The starting design is a 63-residue minibinder, two helices joined by a loop, modelled against the cell division protein ZapA from Paracoccaceae.

Target: MPEVHIAIGGRQFEVACQEGEQPFLESAAAMLDAEAQTMTEQLGRIPESRMLLMAGLLLADKTISMEDRVASLEAEITKLQTQLSDASTKPAQRIEVPVIPAGLSDSLAELAAQAEALAEDMEQAAPA

Starting design: SPPFRRRLRRIAAMFELLLKLAEEEAANGGGGDDDEAFTEEFVVKFFQILLPRALRDAAAEAQ

In silico complex, binder last:
Amino acid sequence: MPEVHIAIGGRQFEVACQEGEQPFLESAAAMLDAEAQTMTEQLGRIPESRMLLMAGLLLADKTISMEDRVASLEAEITKLQTQLSDASTKPAQRIEVPVIPAGLSDSLAELAAQAEALAEDMEQAAPA
Amino acid sequence: SPPFRRRLRRIAAMFELLLKLAEEEAANGGGGDDDEAFTEEFVVKFFQILLPRALRDAAAEAQ
């Protein structure tokens, strides 16, 4: 049985593992050690069992929060895909349903005049 | 947001758990005072790490 040496929160552990599993154990220990180090940098040596409990709780909170984030993002993707599908079935309807009030013929005429009279790259038009 | 409120509840539950453990160790005299003592100072630090992390995550999600 190969053995792997891991460090968590300033404490050393030697663990027997199956051949080929050392990198997985090292990666898991590094995650736990990262959380433990955020505590021990200010507090120094924490009793081992409590250090491991607290590091585990910090990591568990991060994991659950990431799961919640993934679920929220998946819901957002579904919603956006539905909105995109609706836009595809109404291609001319990117409309901007401009609510054109009934008394708007003057405004439309003004816009047409602006587009025509200015012709300055179409950026502006003169009223009238 | 519901995920953020759930996270705050979990944080509060973890804080209560750790505080209870620290109080029990102080009251019961804990076995080996040798490598003592899981104290409220460690519990406060736990909260000081976890709460700002939750707030930063919530702010990042709002963007």
């Amino acid at each position: 049985m190969p053995e792997v040496h891991i460090a968590i929160g300033g404490r050393q552990f030697e663990v027997a593992c199956q051949e080929g599993e050392q990198p997985f154990l090292e990666s898991a220990a590094a995650m736990l050690d990262a959380e433990a180090q955020t505590m021990t940098e200010q507090l120094g040596r924490i009793p081992e069992s409590r250090m491991l409990l607290m590091a585990g709780l910090l990591l568990a909170d991060k994991t659950i929060s990431m799961e919640d984030r993934v679920a929220s993002l998946e819901a957002e993707i579904t919603k956006l895909q539905t909105q995109l599908s609706d836009a595809s079935t109404k291609p001319a309807q990117r409309i901007e349903v401009p609510v054109i009030p009934a008394g708007l013929s003057d405004s439309l005429a003004e816009l047409a005049a602006q587009a025509e009279a200015l012709a300055e790259d179409m950026e502006q038009a003169a009223p009238a | 947001s519901p995920p953020f409120r759930r996270r705050l509840r979990r944080i509060a539950a973890m804080f209560e758990l750790l505080l209870k453990l620290a109080e029990e160790e102080a009251a019961n005299g804990g076995g080996g005072d040798d490598d003592e003592a899981f104290t409220e100072e460690f519990v406060v630090k736990f909260f000081q790490i976890l709460l700002p992390r939750a707030l930063r995550d919530a702010a990042a999600e709002a963007q």

The binder lies along a mostly helical face of ZapA. Its Met14, Leu18, Phe38, Phe46 and Leu50 cover a hydrophobic patch that includes target Met54, Leu57 and Leu58. Salt bridges flank the patch, with binder arginines meeting target Asp61 and Asp68, and binder Glu25 meeting target Arg50.

All structures and binding effects here are computed, not measured. Each mutant is compared with the template, the best design so far.

## Glu61 to Ala

Does the binder need Glu61, which rests against target Arg69? Affinity is expected to stay about the same with Ala, so the template stands. Ala61 has no lasting contact, and binder Arg10 loses its salt bridge to target Asp68. Neither interaction seems essential.

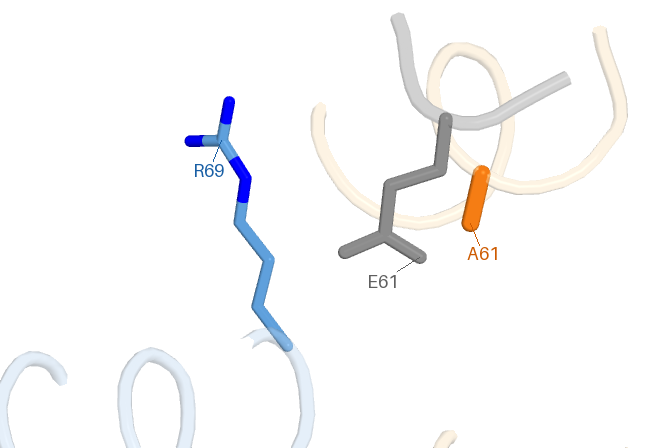
Glu61 to Ala near target Arg69, with the old side chain gray, the new one orange and target residues blue. These views use one predicted model apiece and draw its polar contacts as dashes; the text counts only contacts that most of the models share.

## Gly30 to Ile

What happens when loop residue Gly30, which has no steady target contact, becomes Ile? The mutant ranks level with the template and is set aside. Ile30 does not engage ZapA either, which probably explains the indifference.

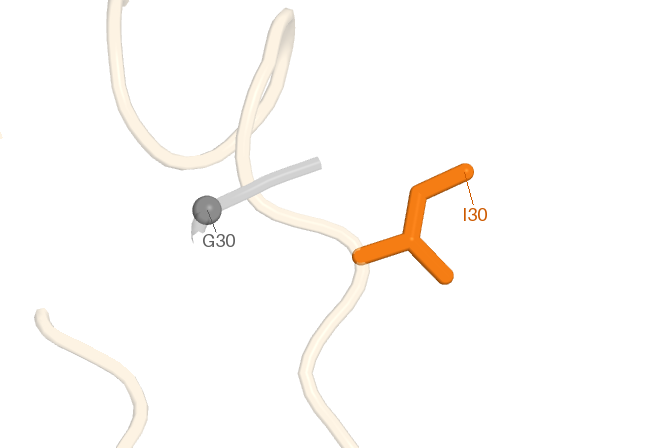
Gly30 to Ile, with no target residue close enough to draw.

## Phe42 to Met

Binder Phe42 sits in the second helix, against target Leu43, Ile46 and Pro47. How does flexible Met compare? It is expected to enhance affinity, and this mutant becomes the template. Met42 only grazes target Leu43, Arg45 and Met54, but binder Phe38 now reaches target Pro47. Removing a bulky ring may let the neighbors settle, though the contacts give no clear explanation.

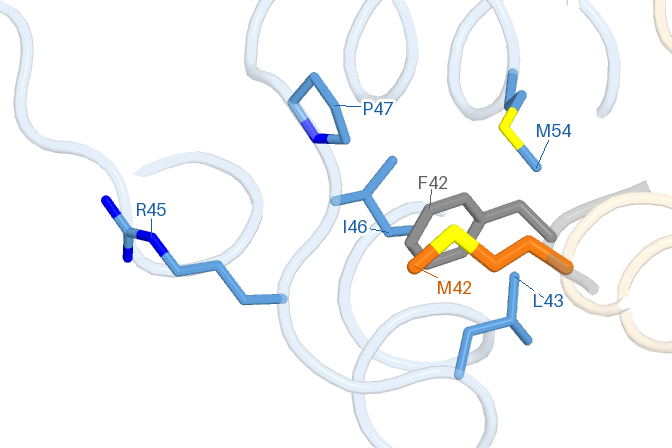
Phe42 to Met among target Leu43, Arg45, Ile46, Pro47 and Met54.

## Arg7 to Gly, Arg10 to Tyr, Phe38 to Leu

In the template, both arginines pair with target Asp61 and hydrogen-bond to Ser65, while Phe38 lies against target Pro47, Arg50 and Met54. What do Gly, Tyr and Leu do in their place? The mutant ranks far lower, and no reliable pose emerges. Losing two positive charges and shrinking a hydrophobic contact could each contribute.

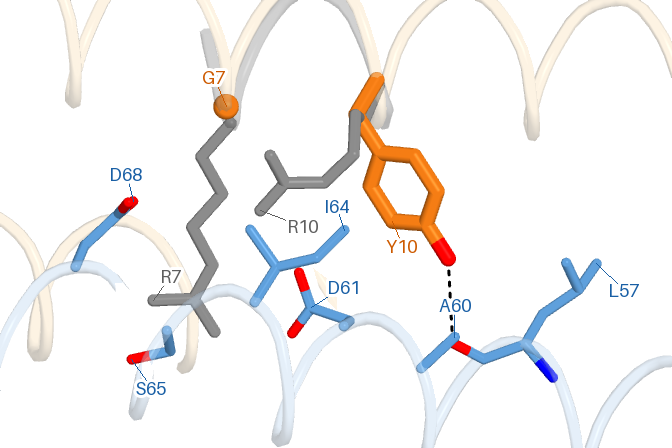
Arg7 to Gly and Arg10 to Tyr near target Asp61, Ile64, Ser65 and Asp68.

## Phe38 to Trp, Lys45 to Arg

How do larger side chains fare at Phe38, by target Pro47, Arg50 and Met54, and at Lys45, by target Leu43? Together they are expected to reduce affinity sharply. Arg45 keeps the Leu43 contact, while Trp38 trades target Pro47 for Leu53, and binder Leu18 loses target Leu53 and Met54. The bigger ring may crowd Leu18, although its effect is not isolated.

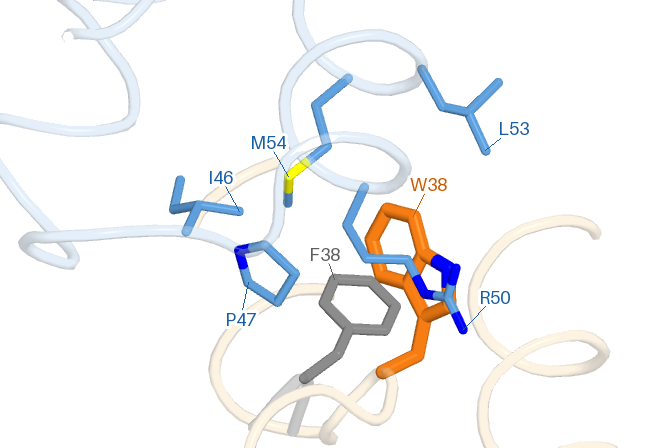
Phe38 to Trp beside target Pro47, Arg50, Leu53 and Met54.

## Glu36 to Asp

Glu36, in the binder's loop, forms salt bridges with target Arg11 and Arg45 and touches Pro47. Does a shorter acid make a difference? The ranking hardly moves, and the template keeps Glu. Asp36 merely brushes target Arg45 and Pro47, suggesting that those bridges add little.

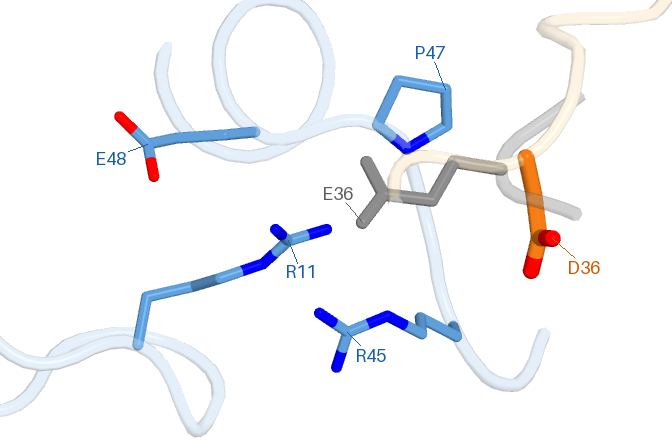
Asp replacing Glu36 near target Arg11, Arg45 and Pro47.

## Arg6 to Lys, Arg7 to Asn, Glu61 to Gln

Binder Arg6 pairs with target Asp68, Arg7 with target Asp61 and Ser65, and Glu61 touches target Arg69. What if all three change? A large drop in affinity is predicted. Lys6 preserves its bridge and Gln61 makes faint contacts, but Asn7 holds nothing steadily. Since position 61 tolerated Ala, losing Arg7 is the likeliest cause.

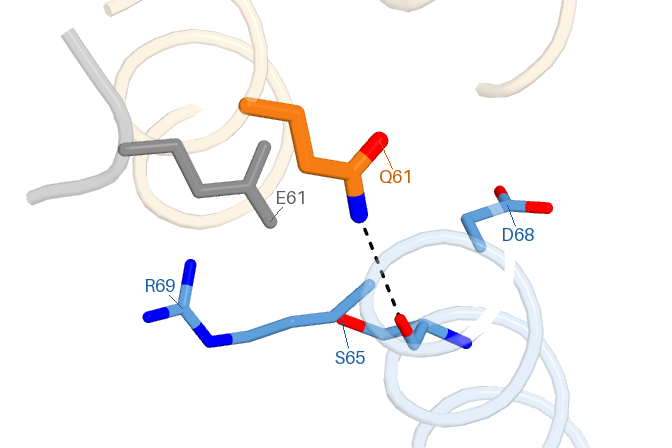
Glu61 to Gln near target Ser65, Asp68 and Arg69.

## Leu50 to Tyr

How does Tyr suit the place of Leu50, which lies against target Leu58 and Asp61? No real change in affinity is expected, and Leu stays. Tyr50 keeps the Leu58 contact and hydrogen-bonds to Asp61, but the pose shifts and binder Ile49 leaves target Thr38 and Met39. The gains and losses may cancel.

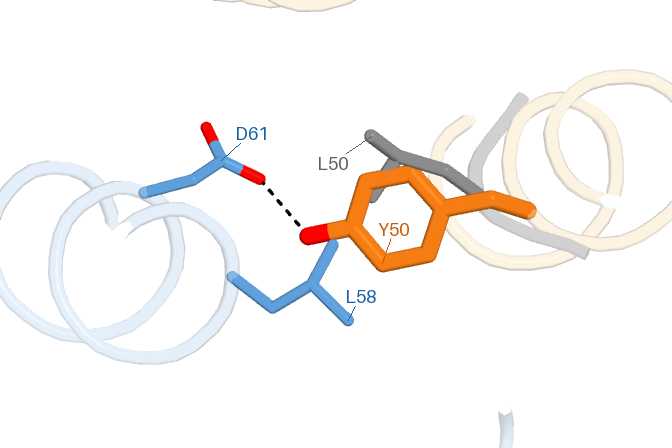
Leu50 to Tyr beside target Leu58 and Asp61.

## Phe38 to Leu, Leu50 to Arg

Phe38 covers target Pro47, Arg50 and Met54, and Leu50 meets target Leu58 and Asp61. What follows from putting Leu and Arg there? This pair ranks far below the template, with no trustworthy pose. A charge beside target Leu58 could be costly, but Leu38 has now appeared in two poorly ranked mutants and may share the blame.

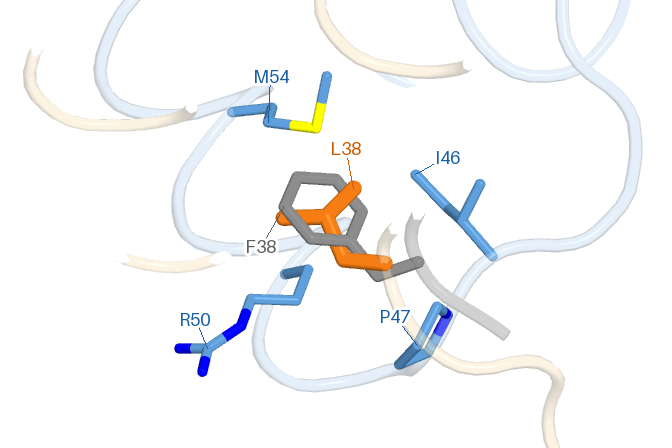
Phe38 to Leu near target Ile46, Pro47, Arg50 and Met54.

## Leu21 to Phe, Phe46 to Ile, Leu50 to Val

Binder Leu21 touches target Arg50, Phe46 nestles among target Met39, Met54 and Leu58, and Leu50 meets target Leu58 and Asp61. Does exchanging these for other hydrophobic residues matter? The swaps are expected to reduce affinity greatly. Phe21 adds target Leu53, Ile46 exchanges target Leu58 for Leu43, and Val50 loses target Asp61. The smaller, beta-branched Ile and Val may fill the patch poorly and favor a helix less.

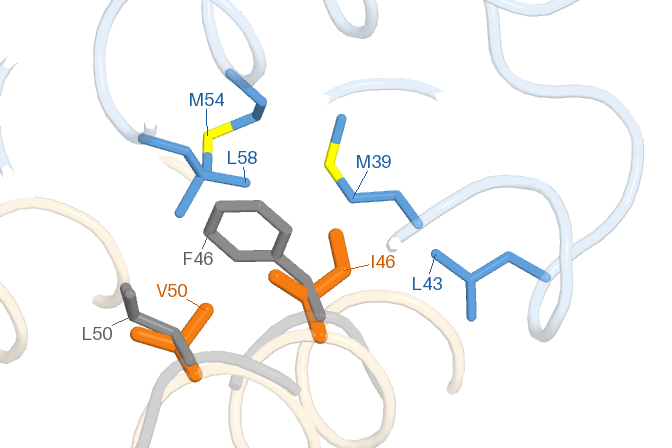
Phe46 to Ile and Leu50 to Val against target Met39, Leu43, Met54 and Leu58.

## Phe46 to Asp, Glu61 to Gly

What if Phe46, set among target Met39, Met54 and Leu58, becomes Asp, and Glu61, by target Arg69, becomes Gly? The ranking falls steeply, and the binder cannot be placed with confidence. Burying a carboxylate among nonpolar side chains is the probable cause, though Gly could also loosen the helix end.

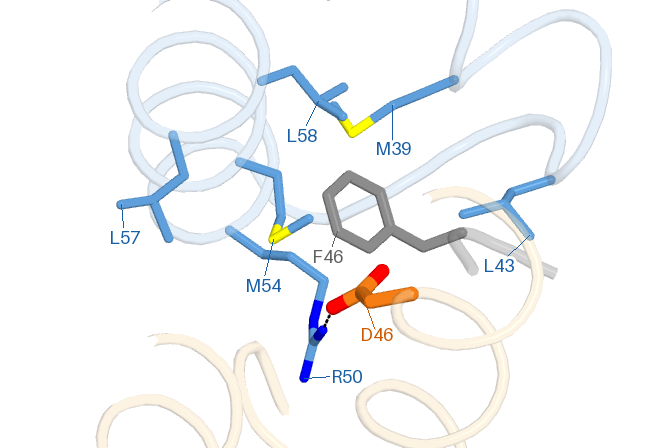
Phe46 to Asp near target Met39, Leu43, Met54, Leu57 and Leu58.

## Arg7 to Tyr, Glu36 to Trp, Lys45 to His

Binder Arg7 pairs with target Asp61, Glu36 pairs with target Arg11 and Arg45, and Lys45 leans on target Leu43. How do three rings compare? Predicted affinity is much reduced, and the pose is uncertain. The effects cannot be separated, but this is the third poorly ranked mutant lacking Arg7.

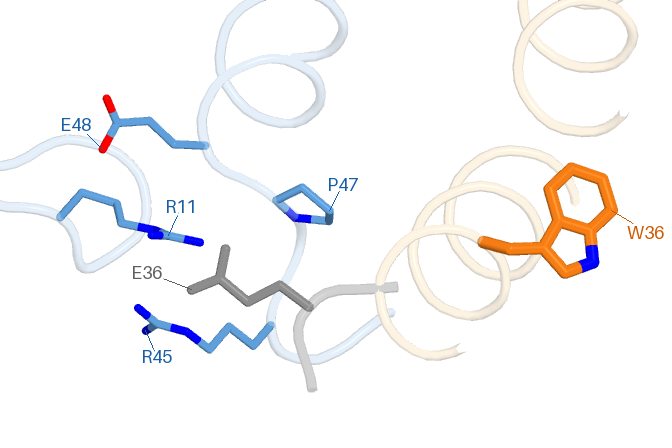
Glu36 to Trp, laid onto the template's pose, near target Arg11, Arg45 and Pro47.

## Arg5 to Pro, Met42 to His, Glu61 to Ala

Binder Arg5 has no steady partner, Met42 grazes target Leu43, Arg45 and Met54, and Glu61 touches target Arg69. What comes of changing them together? The mutant ranks higher and takes over as the template. His42 sits against target Leu43 and Ile46, Pro5 makes no steady contact, and Ala61 just brushes Arg69. A compact ring may fit well at 42, but Pro5 could also help by shaping the start of the first helix.

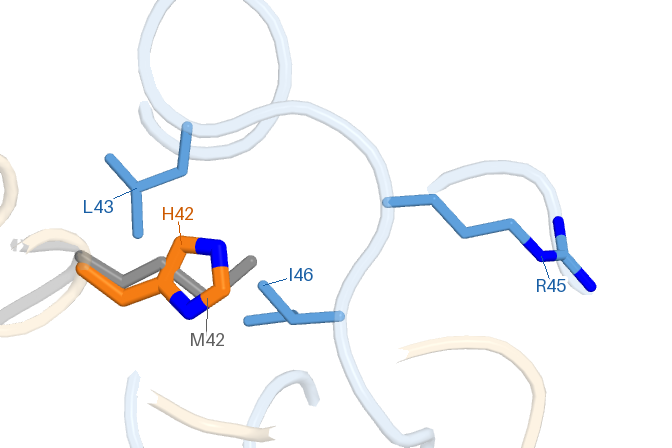
Met42 to His beside target Leu43, Arg45 and Ile46.

## Glu40 to Val

Does it matter if Glu40, in the second helix with no steady target contact, becomes Val? The two designs rank about equally, so the template is unchanged. Val40 also stays clear of ZapA, presumably leaving the interface undisturbed.

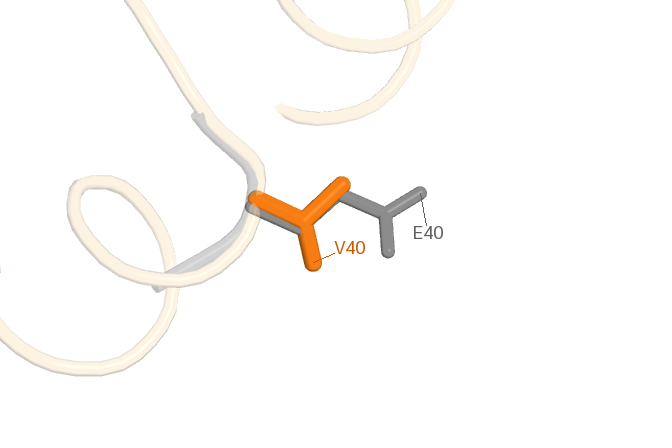
Glu40 to Val, with no target residue in drawing range.

## Leu17 to Ala, Pro52 to Ser

Neither Leu17 in the first helix nor Pro52 in the second holds a target contact. What is the effect of Ala and Ser? The pair is expected to enhance affinity and is carried into the template. Neither new residue engages ZapA, and binder Ile49 loses target Thr38, so contacts do not explain the gain. Removing a mid-helix proline may steady the binder, though that mutation is not tested alone.

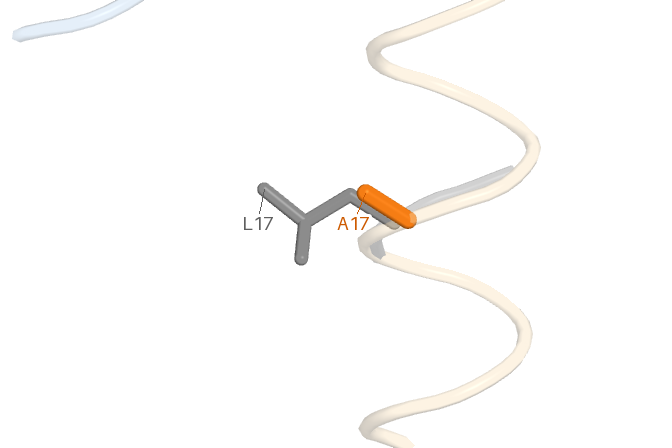
Leu17 to Ala, with no target residue near enough to show.

## Met14 to Arg

Met14, in the first helix, rests on target Leu57. What does Arg do here? This single mutation is expected to reduce affinity by a wide margin, and Met stays. Arg14 still touches Leu57 but finds no salt bridge, so the likely cost is an unpaired charge against a hydrophobic surface.

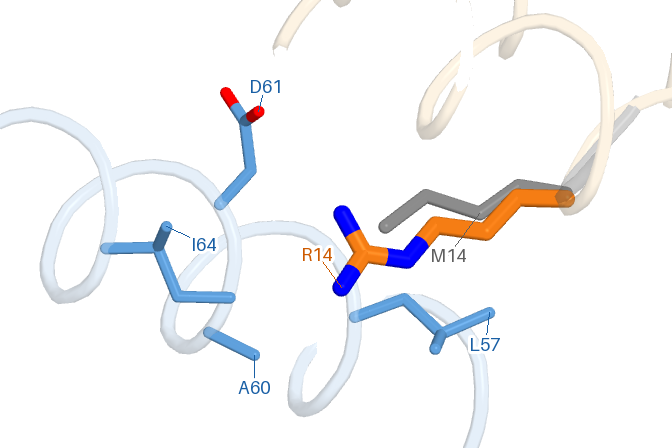
Met14 to Arg near target Leu57, Ala60, Asp61 and Ile64.

## The resulting design

The best design overall is the Leu17 to Ala, Pro52 to Ser mutant, which also carries Pro5, His42 and Ala61. It ranks far higher than the start, and its interface is predicted with confidence.

Final design: SPPFPRRLRRIAAMFEALLKLAEEEAANGGGGDDDEAFTEEHVVKFFQILLSRALRDAAAAAQ

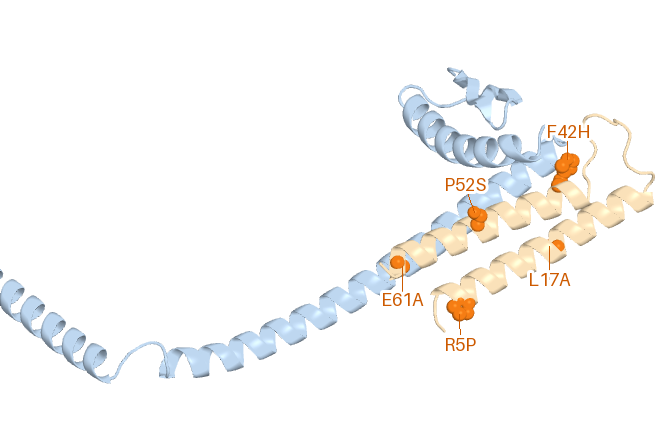
The final complex, with ZapA pale blue, the binder pale orange and side chains that differ from the start as orange spheres.

The predictions favor a hydrophobic center, with binder Met14 and Leu18 on target Leu57, Phe38 on Pro47, Arg50 and Met54, and Phe46 on Met39, Met54 and Leu58. Binder position 50 accepts Leu or Tyr. At 42, beside target Leu43, designs with Met or His rank above those with Phe.

Around that center, they favor keeping binder Arg7 and Arg10 facing target Asp61. The final model also pairs binder Arg6, Glu25 and Arg53 with target Asp68, Arg50 and Glu35, respectively. Binder positions 30, 40 and 61 tolerate change, and either acid serves at 36.

The clearest thing to avoid is Arg at binder position 14. The predictions also disfavor charges at 46 or 50, shrinking those two residues, resizing Phe38 and replacing Arg7, though these warnings all come from combined mutations.